Designing a minibinder against nickel-type superoxide dismutase maturation protease: worked questions

Target, nickel-type superoxide dismutase maturation protease from Actinomycetota (possibly one domain of it): MAVAIEGASMEPTYRDGDWLIVARGGSHKPDDCVVIERQERPGIYLIKRLIRIDGAKYWVEGDNKTASTDSRQWGALERNEIIGKVLFRYKKAR
Starting binder, a minibinder of 93 residues: SSALREALRAALALASARGADVEVRFEGARPSLPLLLDGPPSDAQVEAALRFVREQARADPSLRVIVLDVRNRGTGEPHEFWLIGPFSDEDLQ

Folding the sequences together gives this model.
Amino acid sequence: MAVAIEGASMEPTYRDGDWLIVARGGSHKPDDCVVIERQERPGIYLIKRLIRIDGAKYWVEGDNKTASTDSRQWGALERNEIIGKVLFRYKKAR
Amino acid sequence: SSALREALRAALALASARGADVEVRFEGARPSLPLLLDGPPSDAQVEAALRFVREQARADPSLRVIVLDVRNRGTGEPHEFWLIGPFSDEDLQ
């Protein structure tokens, strides 16, 4: 079981080492930072930005495009792969 | 050393917004600490949560995500908040 900011994938918005508070569930809108769990990788939680919603499909990307593996490789996610929403960063890393 | 204490205080305050019944646990773990919040958490409740988290993390260093399972006392509606971080050895001792 792992929850991670994938290396530099969310820089400059979030950095590895930040403490985040997340609300699980709820509705989501574009520009939310979301916690995802891909069906292909159960137990692995990643943080990405929700770029758009097309019907029941959710397109997500890391803020640092070159350092992120995301919907550009995987395609859009299903609703049940969106676990929750980052509410705020409580503490910055260095 | 107080960063984790204050993060727990903030998370519990979010949970308590409506006088919530809260269980503190780690994601993927069975032990939990029940708290009955009647408004903002008391210092004693924050310290109990901190002690619980430290004891669990010491027993299993692979634990990573603190979960607040919340039930709204009035509506019964469930909510779940996660506090995610790397917590250093200093935070946890």
């Amino acid at each position: 079981m792992a929850v991670a900011i994938e290396g530099a994938s969310m820089e400059p918005t979030y950095r590895d080492g930040d403490w985040l508070i997340v609300a699980r569930g709820g509705s989501h809108k574009p520009d939310d930072c979301v916690v995802i769990e891909r069906q292909e990788r159960p137990g692995i939680y990643l943080i990405k930005r929700l770029i758009r919603i097309d019907g029941a499909k959710y397109w997500v990307e890391g803020d640092n495009k070159t350092a992120s593996t995301d919907s550009r490789q995987w395609g859009a996610l299903e609703r049940n792969e969106i676990i929750g929403k980052v509410l705020f960063r409580y503490k910055k890393a260095r | 050393s107080s960063a984790l204490r204050e993060a727990l205080r903030a998370a519990l305050a979010l949970a308590s917004a409506r006088g919530a019944d809260v269980e503190v646990r780690f994601e993927g773990a069975r032990p939990s600490l029940p708290l009955l919040l009647d408004g903002p958490p008391s210092d004693a409740q924050v310290e109990a949560a901190l002690r619980f988290v430290r004891e669990q993390a010491r027993a299993d260093p692979s634990l990573r995500v603190i979960v607040l399972d919340v039930r709204n006392r009035g509506t019964g509606e469930p909510h779940e908040f996660w506090l995610i971080g790397p917590f250093s050895d200093e935070d946890l001792q």

The site on the target centres on a strand running from W19 to R24. V35, I83, L87, Y90 and K91, also in strands, lie around it, and loops contribute A2, A4, D16 to D18 and Y45. Much of this surface is nonpolar or aromatic, with positive charge at R24 and K91. The binder meets it with three elements. Helix 1 lies by W19 and Y90, strand 4 pairs through its backbone with the target strand at L20, V22 and R24, and the loop after strand 4 reaches W19. No experiment stands behind what follows: the structures are modelled, and the effect of each change is inferred from how a structure prediction model rates the interface. The baseline is the best design so far, at first the starting binder.

Does the double replacement E27L and V65I confer improved recognition of the target? E27 is in a loop of the binder, V65 in strand 3.
Prediction: Yes, recognition improves, and both replacements join the baseline. E27 touches the target's M1; L27 keeps that contact and adds Y45. I65 stays against V3, as V65 did. A plausible reason is that a nonpolar side chain suits M1 better than a charged one, though the two changes are not tested apart.

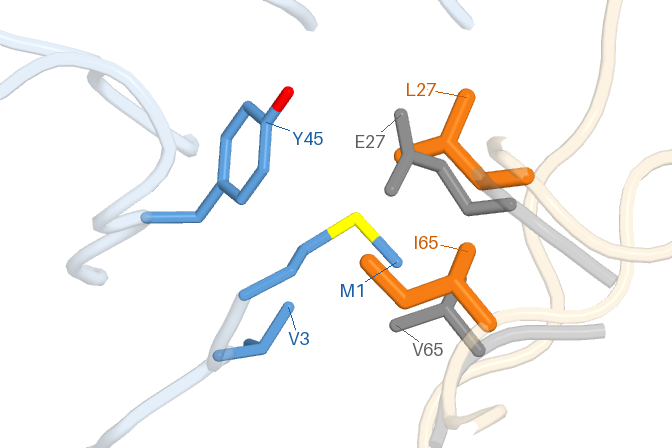
E27L and V65I near the target's M1, V3 and Y45, with the old side chains gray, the new ones orange and the target's residues blue. Only one of the repeated predictions is pictured each time, with dashes for its possible hydrogen bonds; the text counts only contacts that most of the models share.

Determine whether the A10F, L27Y variant retains, exceeds, or falls short of the binding of the baseline. Position 10 is in helix 1, and 27 is the loop position just changed.
Prediction: Retains it, so the baseline stays as it is. A10 has no lasting contact in the baseline, whereas F10 reaches I21, F88 and Y90. Y27 keeps M1 and Y45 and adds a hydrogen bond to Y45. The backbone of P86 also gains a hydrogen bond to W19. The contacts do not explain why these additions bring no predicted gain.

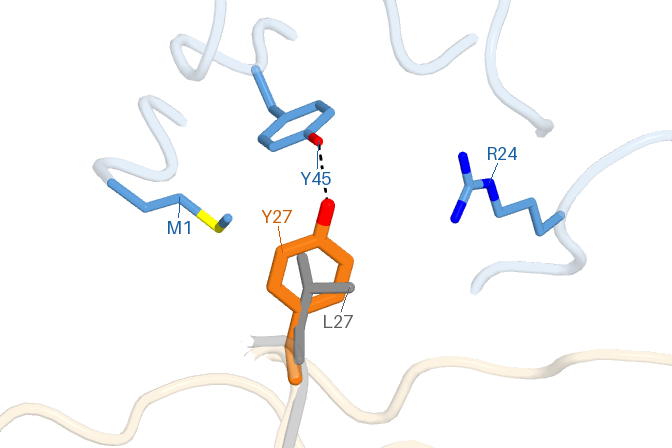
L27Y near the target's M1, R24 and Y45.

Is the effect of L4V, F81I and L83Y on affinity positive, negative, or null? L4 is in helix 1; F81 and L83 are in strand 4.
Prediction: Negative, by a large margin; the baseline is kept. In the baseline L4 rests on W19, F81 on A23 and L87, and L83 lightly meets L20 and I21. The variant is not placed with confidence, so its new contacts cannot be read. The loss of the aromatic ring at 81 may contribute, but nothing here isolates it.

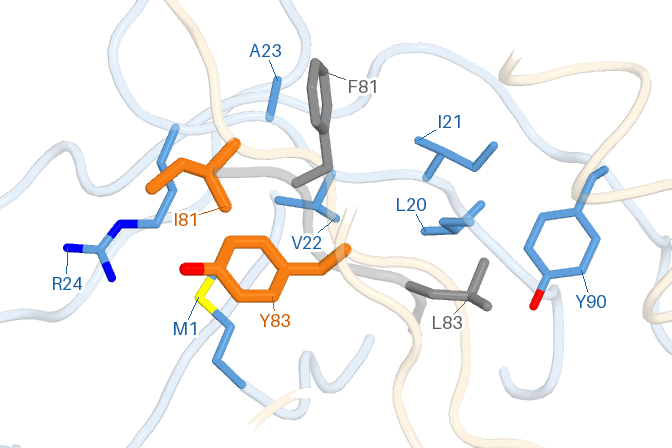
L83Y and F81I near the target's M1, L20, I21, V22, A23, R24 and Y90.

Does the combination of A11N, F81Y and D91L confer improved recognition of the target? The positions are in helix 1, strand 4 and the final loop.
Prediction: No, recognition worsens greatly, and the baseline stands. N11 makes only slight contact with I21 and Y90, where A11 grazed I21. Y81 keeps A23 and L87 and adds I21. L91 loses the contact D91 has with W19. One possible cost is the polar hydroxyl that Y81 brings to a nonpolar patch, but the three changes cannot be separated.

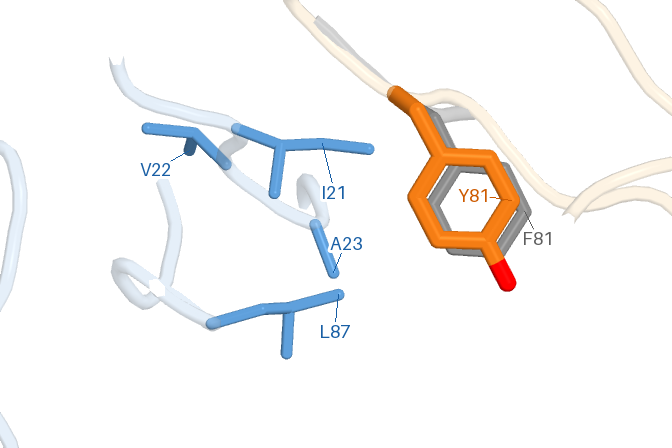
F81Y near the target's I21, V22, A23 and L87.

Determine whether the L27P, G85F variant retains, exceeds, or falls short of the binding of the baseline. Both positions are in loops.
Prediction: Falls far short of it, so neither change is kept. P27 holds M1 but loses Y45. G85 only brushes D18 and W19; F85 sits firmly against W19, while nearby F87 loses its own contact there. The new ring may simply displace the old one, bringing no net gain at W19.

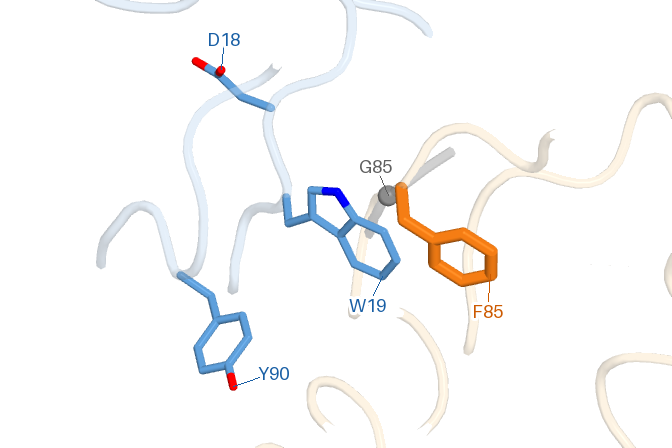
G85F near the target's D18, W19 and Y90.

Is the effect of L14R, R64K and E80N on affinity positive, negative, or null? The positions are in helix 1, a loop and strand 4.
Prediction: Negative, and strongly so; the baseline is unchanged. L14 contacts I21 and F88, and R64 lightly touches M1. E80 pairs backbone to backbone with R24 and forms a salt bridge with it. The variant has no reliable placement. Asparagine is neutral and cannot replace that salt bridge, a likely but unisolated part of the loss.

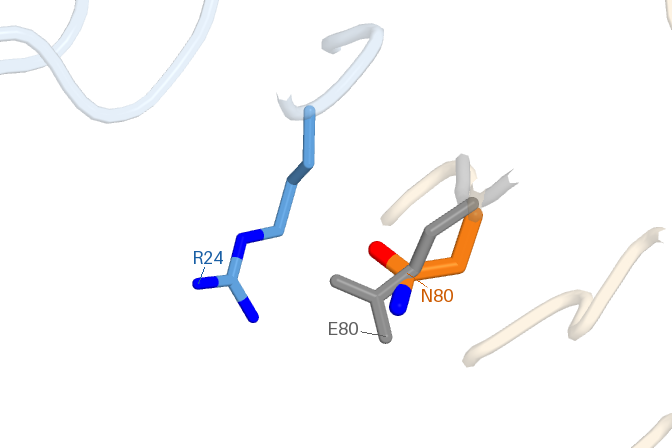
E80N near the target's R24.

Does the pair L4I and E80Y confer improved recognition of the target? One position is in helix 1, the other in strand 4.
Prediction: No, recognition worsens greatly, and the baseline carries on. I4 keeps L4's contact with W19. Y80 keeps both the backbone pairing and the side-chain contact with R24, but the salt bridge is gone. That missing charge pair is the clearest change in the contacts and a reasonable suspect, although L4I is not excluded.

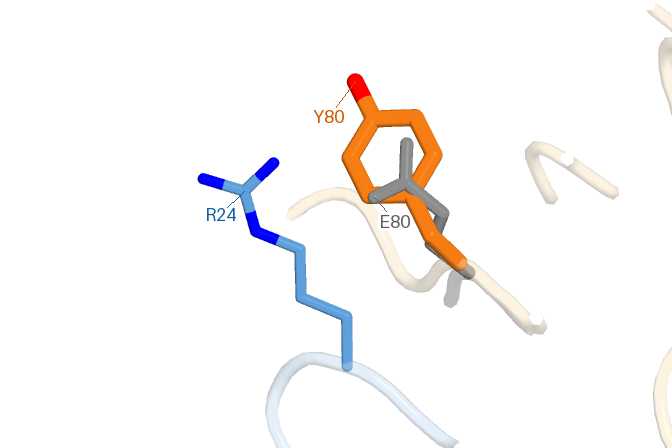
E80Y near the target's R24.

Determine whether the A7L, F87L variant retains, exceeds, or falls short of the binding of the baseline. A7 is in helix 1 and F87 in the loop after strand 4.
Prediction: Falls far short of it; both original residues remain. A7 lies against Y90 and F87 against W19. With the replacements, the model gives no dependable arrangement. Leucine is bulkier than alanine and may crowd the helix where it meets Y90, but F87L could equally be responsible.

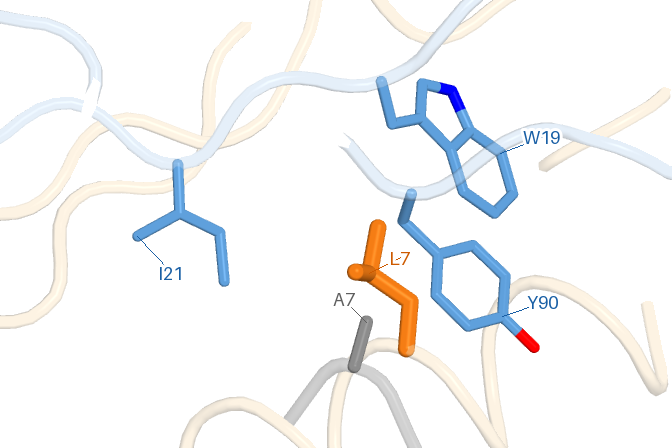
A7L near the target's W19, I21 and Y90.

Is the effect of L4H, L14Y and I84D on affinity positive, negative, or null? Two positions are in helix 1 and the third is in strand 4.
Prediction: Negative, by a wide margin, so the baseline holds. L4 meets W19, and L14 meets I21 and F88. I84 touches V3 and pairs through its backbone with L20. The variant's pose is too uncertain to interpret. A charged aspartate is poorly suited to a spot beside V3, which may be one reason among several.

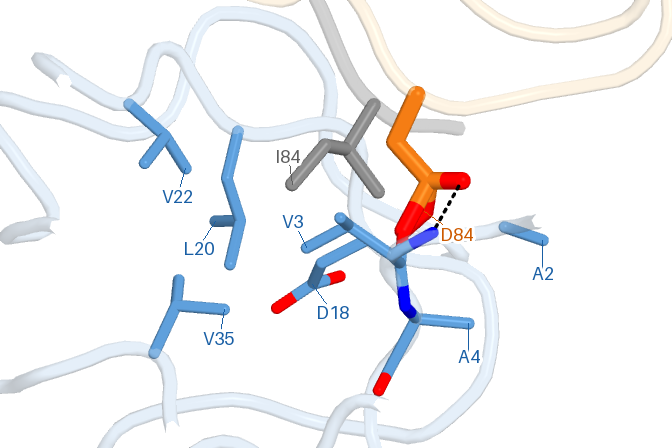
I84D near the target's A2, V3, A4, D18, L20, V22 and V35.

Does the double replacement W82Y and P86V confer improved recognition of the target? W82 is in strand 4 and P86 in the loop that follows.
Prediction: No, recognition worsens greatly, and the baseline is retained. The side chain of W82 covers R24, Y45 and I83 while its backbone pairs with V22; P86 touches G17 and W19. No trustworthy pose emerges for the variant. Tyrosine is smaller than tryptophan and may cover less of the target, though P86V is tested alongside it.

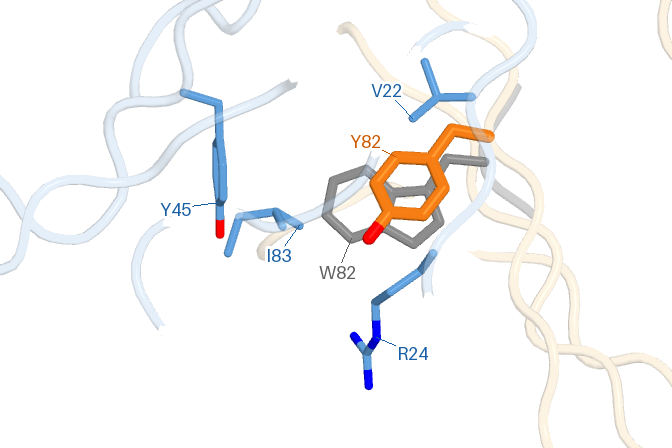
W82Y near the target's V22, R24, Y45 and I83.

Determine whether the L83M, I84M, D91M variant retains, exceeds, or falls short of the binding of the baseline. Two positions are in strand 4 and one is in the final loop.
Prediction: Retains it, so the baseline does not change. M83 makes a firmer contact with I21 than L83 does. M84 trades V3 for A4, V22 and V35 and keeps the backbone pairing with L20. M91 stays on W19. Methionine is nonpolar, like the leucine and isoleucine it replaces in the strand, which may be why the change is tolerated.

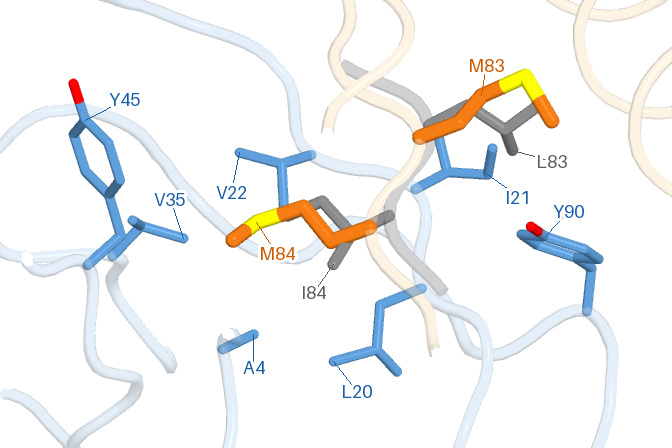
I84M and L83M near the target's A4, L20, I21, V22, V35, Y45 and Y90.

Is the effect of A57G, D69E and P78R on affinity positive, negative, or null? The positions are in helix 2, strand 3 and strand 4.
Prediction: Positive, and all three replacements join the baseline. None of these residues has a lasting contact with the target, before or after. The only listed difference is a loss: L27 no longer touches M1. The contacts therefore do not explain the gain, and it cannot be assigned to any one change.

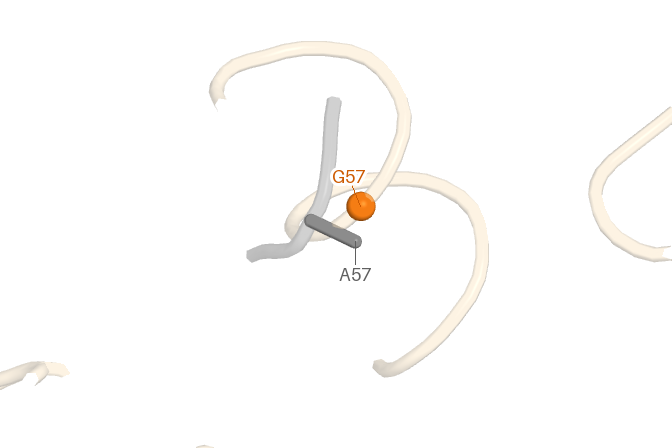
A57G, with no target residue close enough to be drawn.

Does the combination of A7V, A10K and L83Y confer improved recognition of the target? Two positions are in helix 1 and one is in strand 4.
Prediction: No, recognition worsens greatly, and the baseline remains. The binder shifts on the target. V7 keeps W19 and Y90 and adds I21, but its backbone hydrogen bond to Y90 is lost. K10 leaves Y90 for F88. Y83 meets M1 and R24 and pairs with V22, while F81 replaces E80 in backbone pairing with R24. A3 exchanges K91 for Y90, W82 gains A23 and I65 loses V3. The larger side chains may not fit the original placement, but which one matters is unknown.

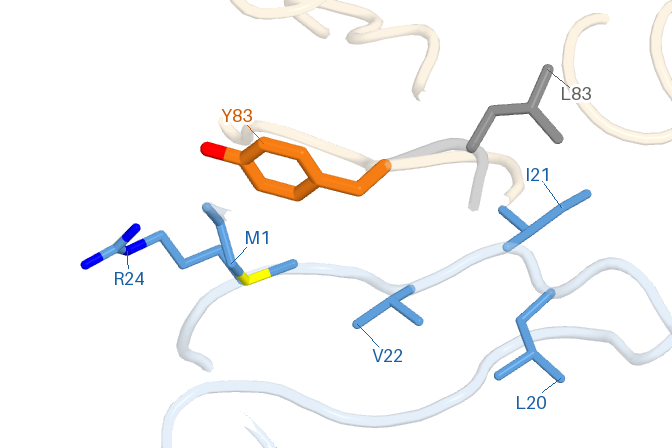
L83Y near the target's M1, L20, I21, V22 and R24.

Determine whether the A3I, A10I, L14E variant retains, exceeds, or falls short of the binding of the baseline. All three positions are in helix 1.
Prediction: Falls far short of it, so nothing is carried over. I3 keeps A3's contacts with W19 and K91. I10 keeps Y90 and adds I21 and F88. E14 still meets F88 but loses I21. A charged group in place of leucine beside these nonpolar residues is a plausible cause, not a proven one.

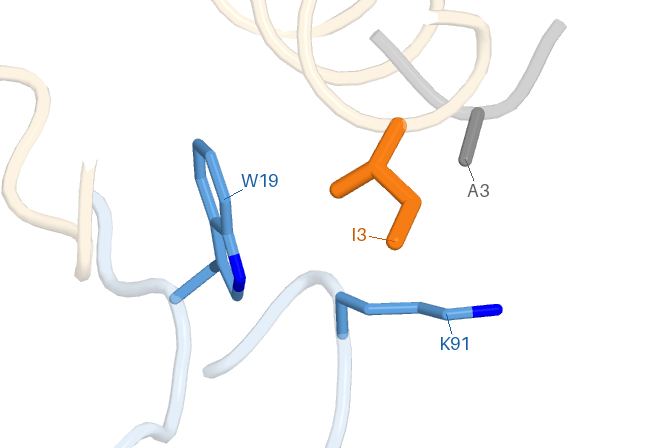
A3I near the target's W19 and K91.

Is the effect of L27F, P34R and L63R on affinity positive, negative, or null? Positions 27 and 63 are in loops, and 34 is in strand 2.
Prediction: Positive, and the three replacements enter the baseline. F27 keeps the contact with Y45 that L27 has. Positions 34 and 63 have no lasting contact before or after, and I84 gains A4. These small differences do not clearly account for the improvement, and no single replacement can claim it.

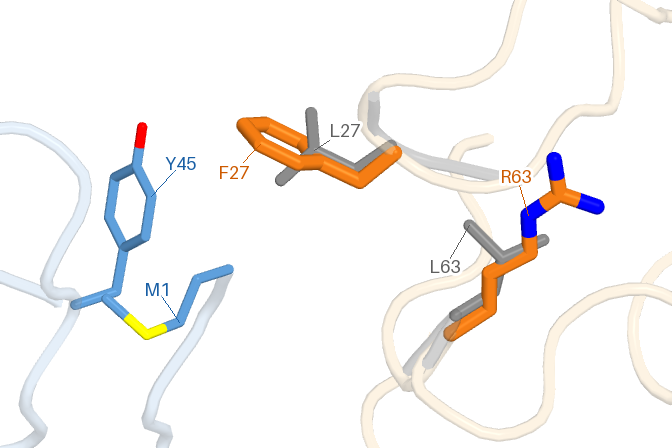
L27F and L63R near the target's M1 and Y45.

Does the combination of A7N, W82L and G85L confer improved recognition of the target? The positions are in helix 1, strand 4 and the following loop.
Prediction: No, recognition worsens greatly; the baseline is unaltered. A7 touches W19 and Y90 and gives Y90 a backbone hydrogen bond. W82 covers R24, Y45 and I83 and pairs with V22, while G85 only skims D18 and W19. The variant cannot be placed confidently. Leucine lacks tryptophan's broad aromatic surface, which may matter at 82, but the other two changes cloud the case.

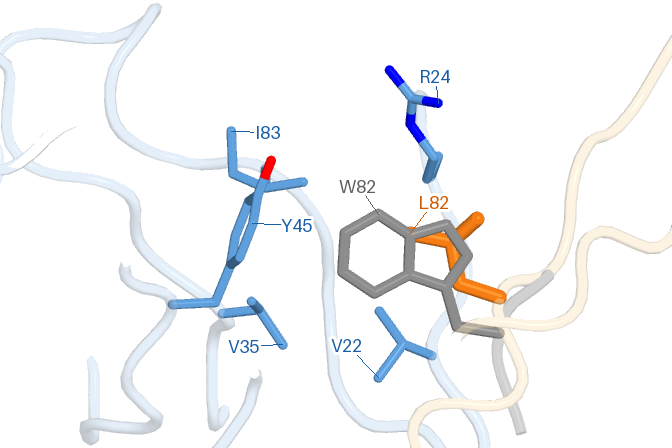
W82L near the target's V22, R24, V35, Y45 and I83.

Determine whether the F81A, W82V, G85F variant retains, exceeds, or falls short of the binding of the baseline. Positions 81 and 82 are neighbours in strand 4, and 85 is in the loop beyond.
Prediction: Falls far short of it, and the baseline persists. F81 rests on A23 and L87, W82 on R24, Y45 and I83, and G85 grazes D18 and W19. The new pose is not reliable. Alanine and valine are much smaller than the aromatic residues they replace, so lost nonpolar contact is a sensible inference, with G85F a further possible cause.

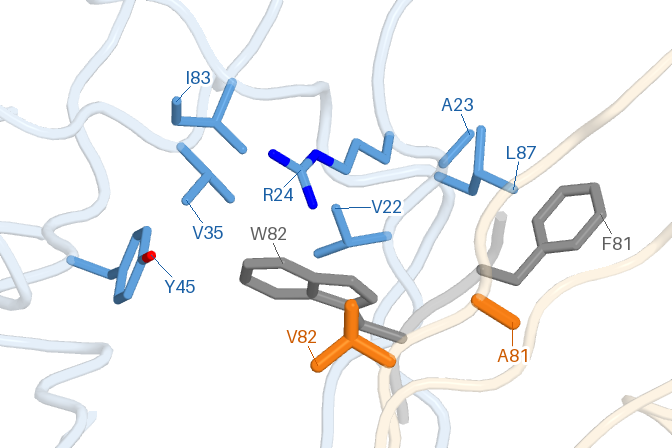
W82V and F81A, laid onto the earlier design's pose, near the target's V22, A23, R24, V35, Y45, I83 and L87.

Is the effect of A3K and I84G on affinity positive, negative, or null? A3 is in helix 1 and I84 in strand 4.
Prediction: Negative, and strongly so; the baseline keeps A3 and I84. K3 gives up W19 and K91 for faint contact with Y90 and K92. G84 keeps the backbone pairing with L20 but loses A4. Elsewhere A7's hydrogen bond to Y90, F27's contact with Y45 and D91's with W19 disappear, while L14 gains I21, I65 gains M1 and W82 gains V3. Placing a lysine near the target's own lysines may be unfavourable, but I84G is not ruled out.

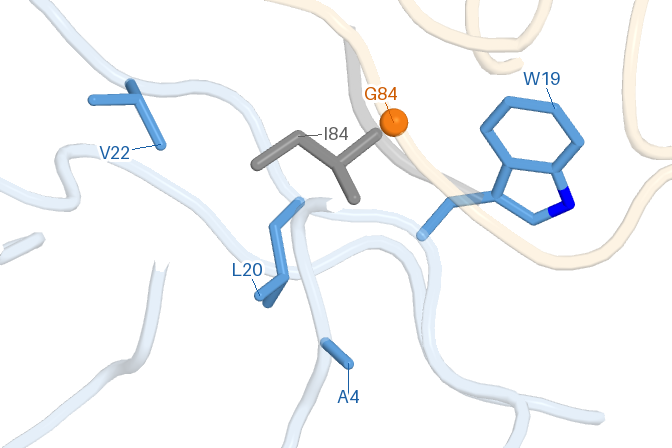
I84G near the target's A4, W19, L20 and V22.

The best design is therefore the baseline completed by L27F, P34R and L63R. It differs from the starting binder by E27F, P34R, A57G, L63R, V65I, D69E and P78R, and it is predicted to bind far better.
Final binder: SSALREALRAALALASARGADVEVRFFGARPSLRLLLDGPPSDAQVEAALRFVREQGRADPSRRIIVLEVRNRGTGERHEFWLIGPFSDEDLQ

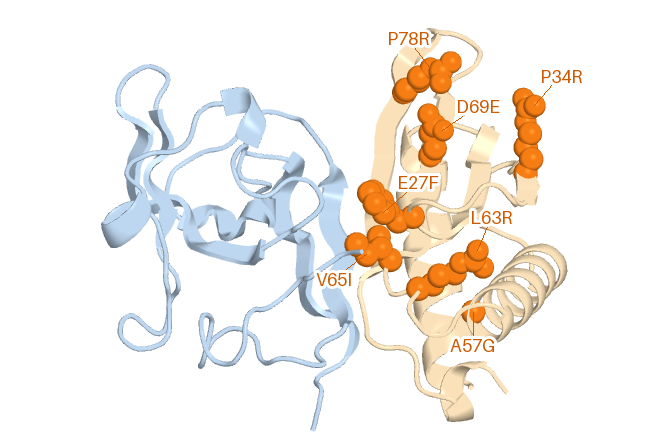
The whole final complex, with the target pale blue, the binder pale orange and the side chains that differ from the start shown as orange spheres.

What does this target want from a binder? The predictions favor a strand 4 that pairs with the target from L20 to R24 and carries the right side chains. They favor glutamate at 80, facing R24; both neutral replacements accompany large losses. They favor phenylalanine at 81, over A23 and L87, and tryptophan at 82, over R24, Y45 and I83; every replacement tried at either falls in a much weaker variant. Position 84 appears to need a nonpolar side chain: methionine is tolerated, while aspartate and glycine appear in failures. Position 83 accepts leucine or methionine, and tyrosine there fares badly twice.

In helix 1, the predictions favor alanine at 3 and 7 and leucine at 4 and 14, near W19, I21, F88 and Y90. Position 10 is less settled, since phenylalanine is tolerated there. In the loops, a nonpolar or aromatic residue suits 27, but proline does not look promising. Glycine at 85, proline at 86 and phenylalanine at 87 are best left alone, while 91 tolerates methionine. Most of these lessons come from combined changes, so each is a lean rather than a rule. Positions away from the interface deserve attention too: 34, 57, 63, 69 and 78 all change in variants predicted to improve, for reasons the contacts do not show.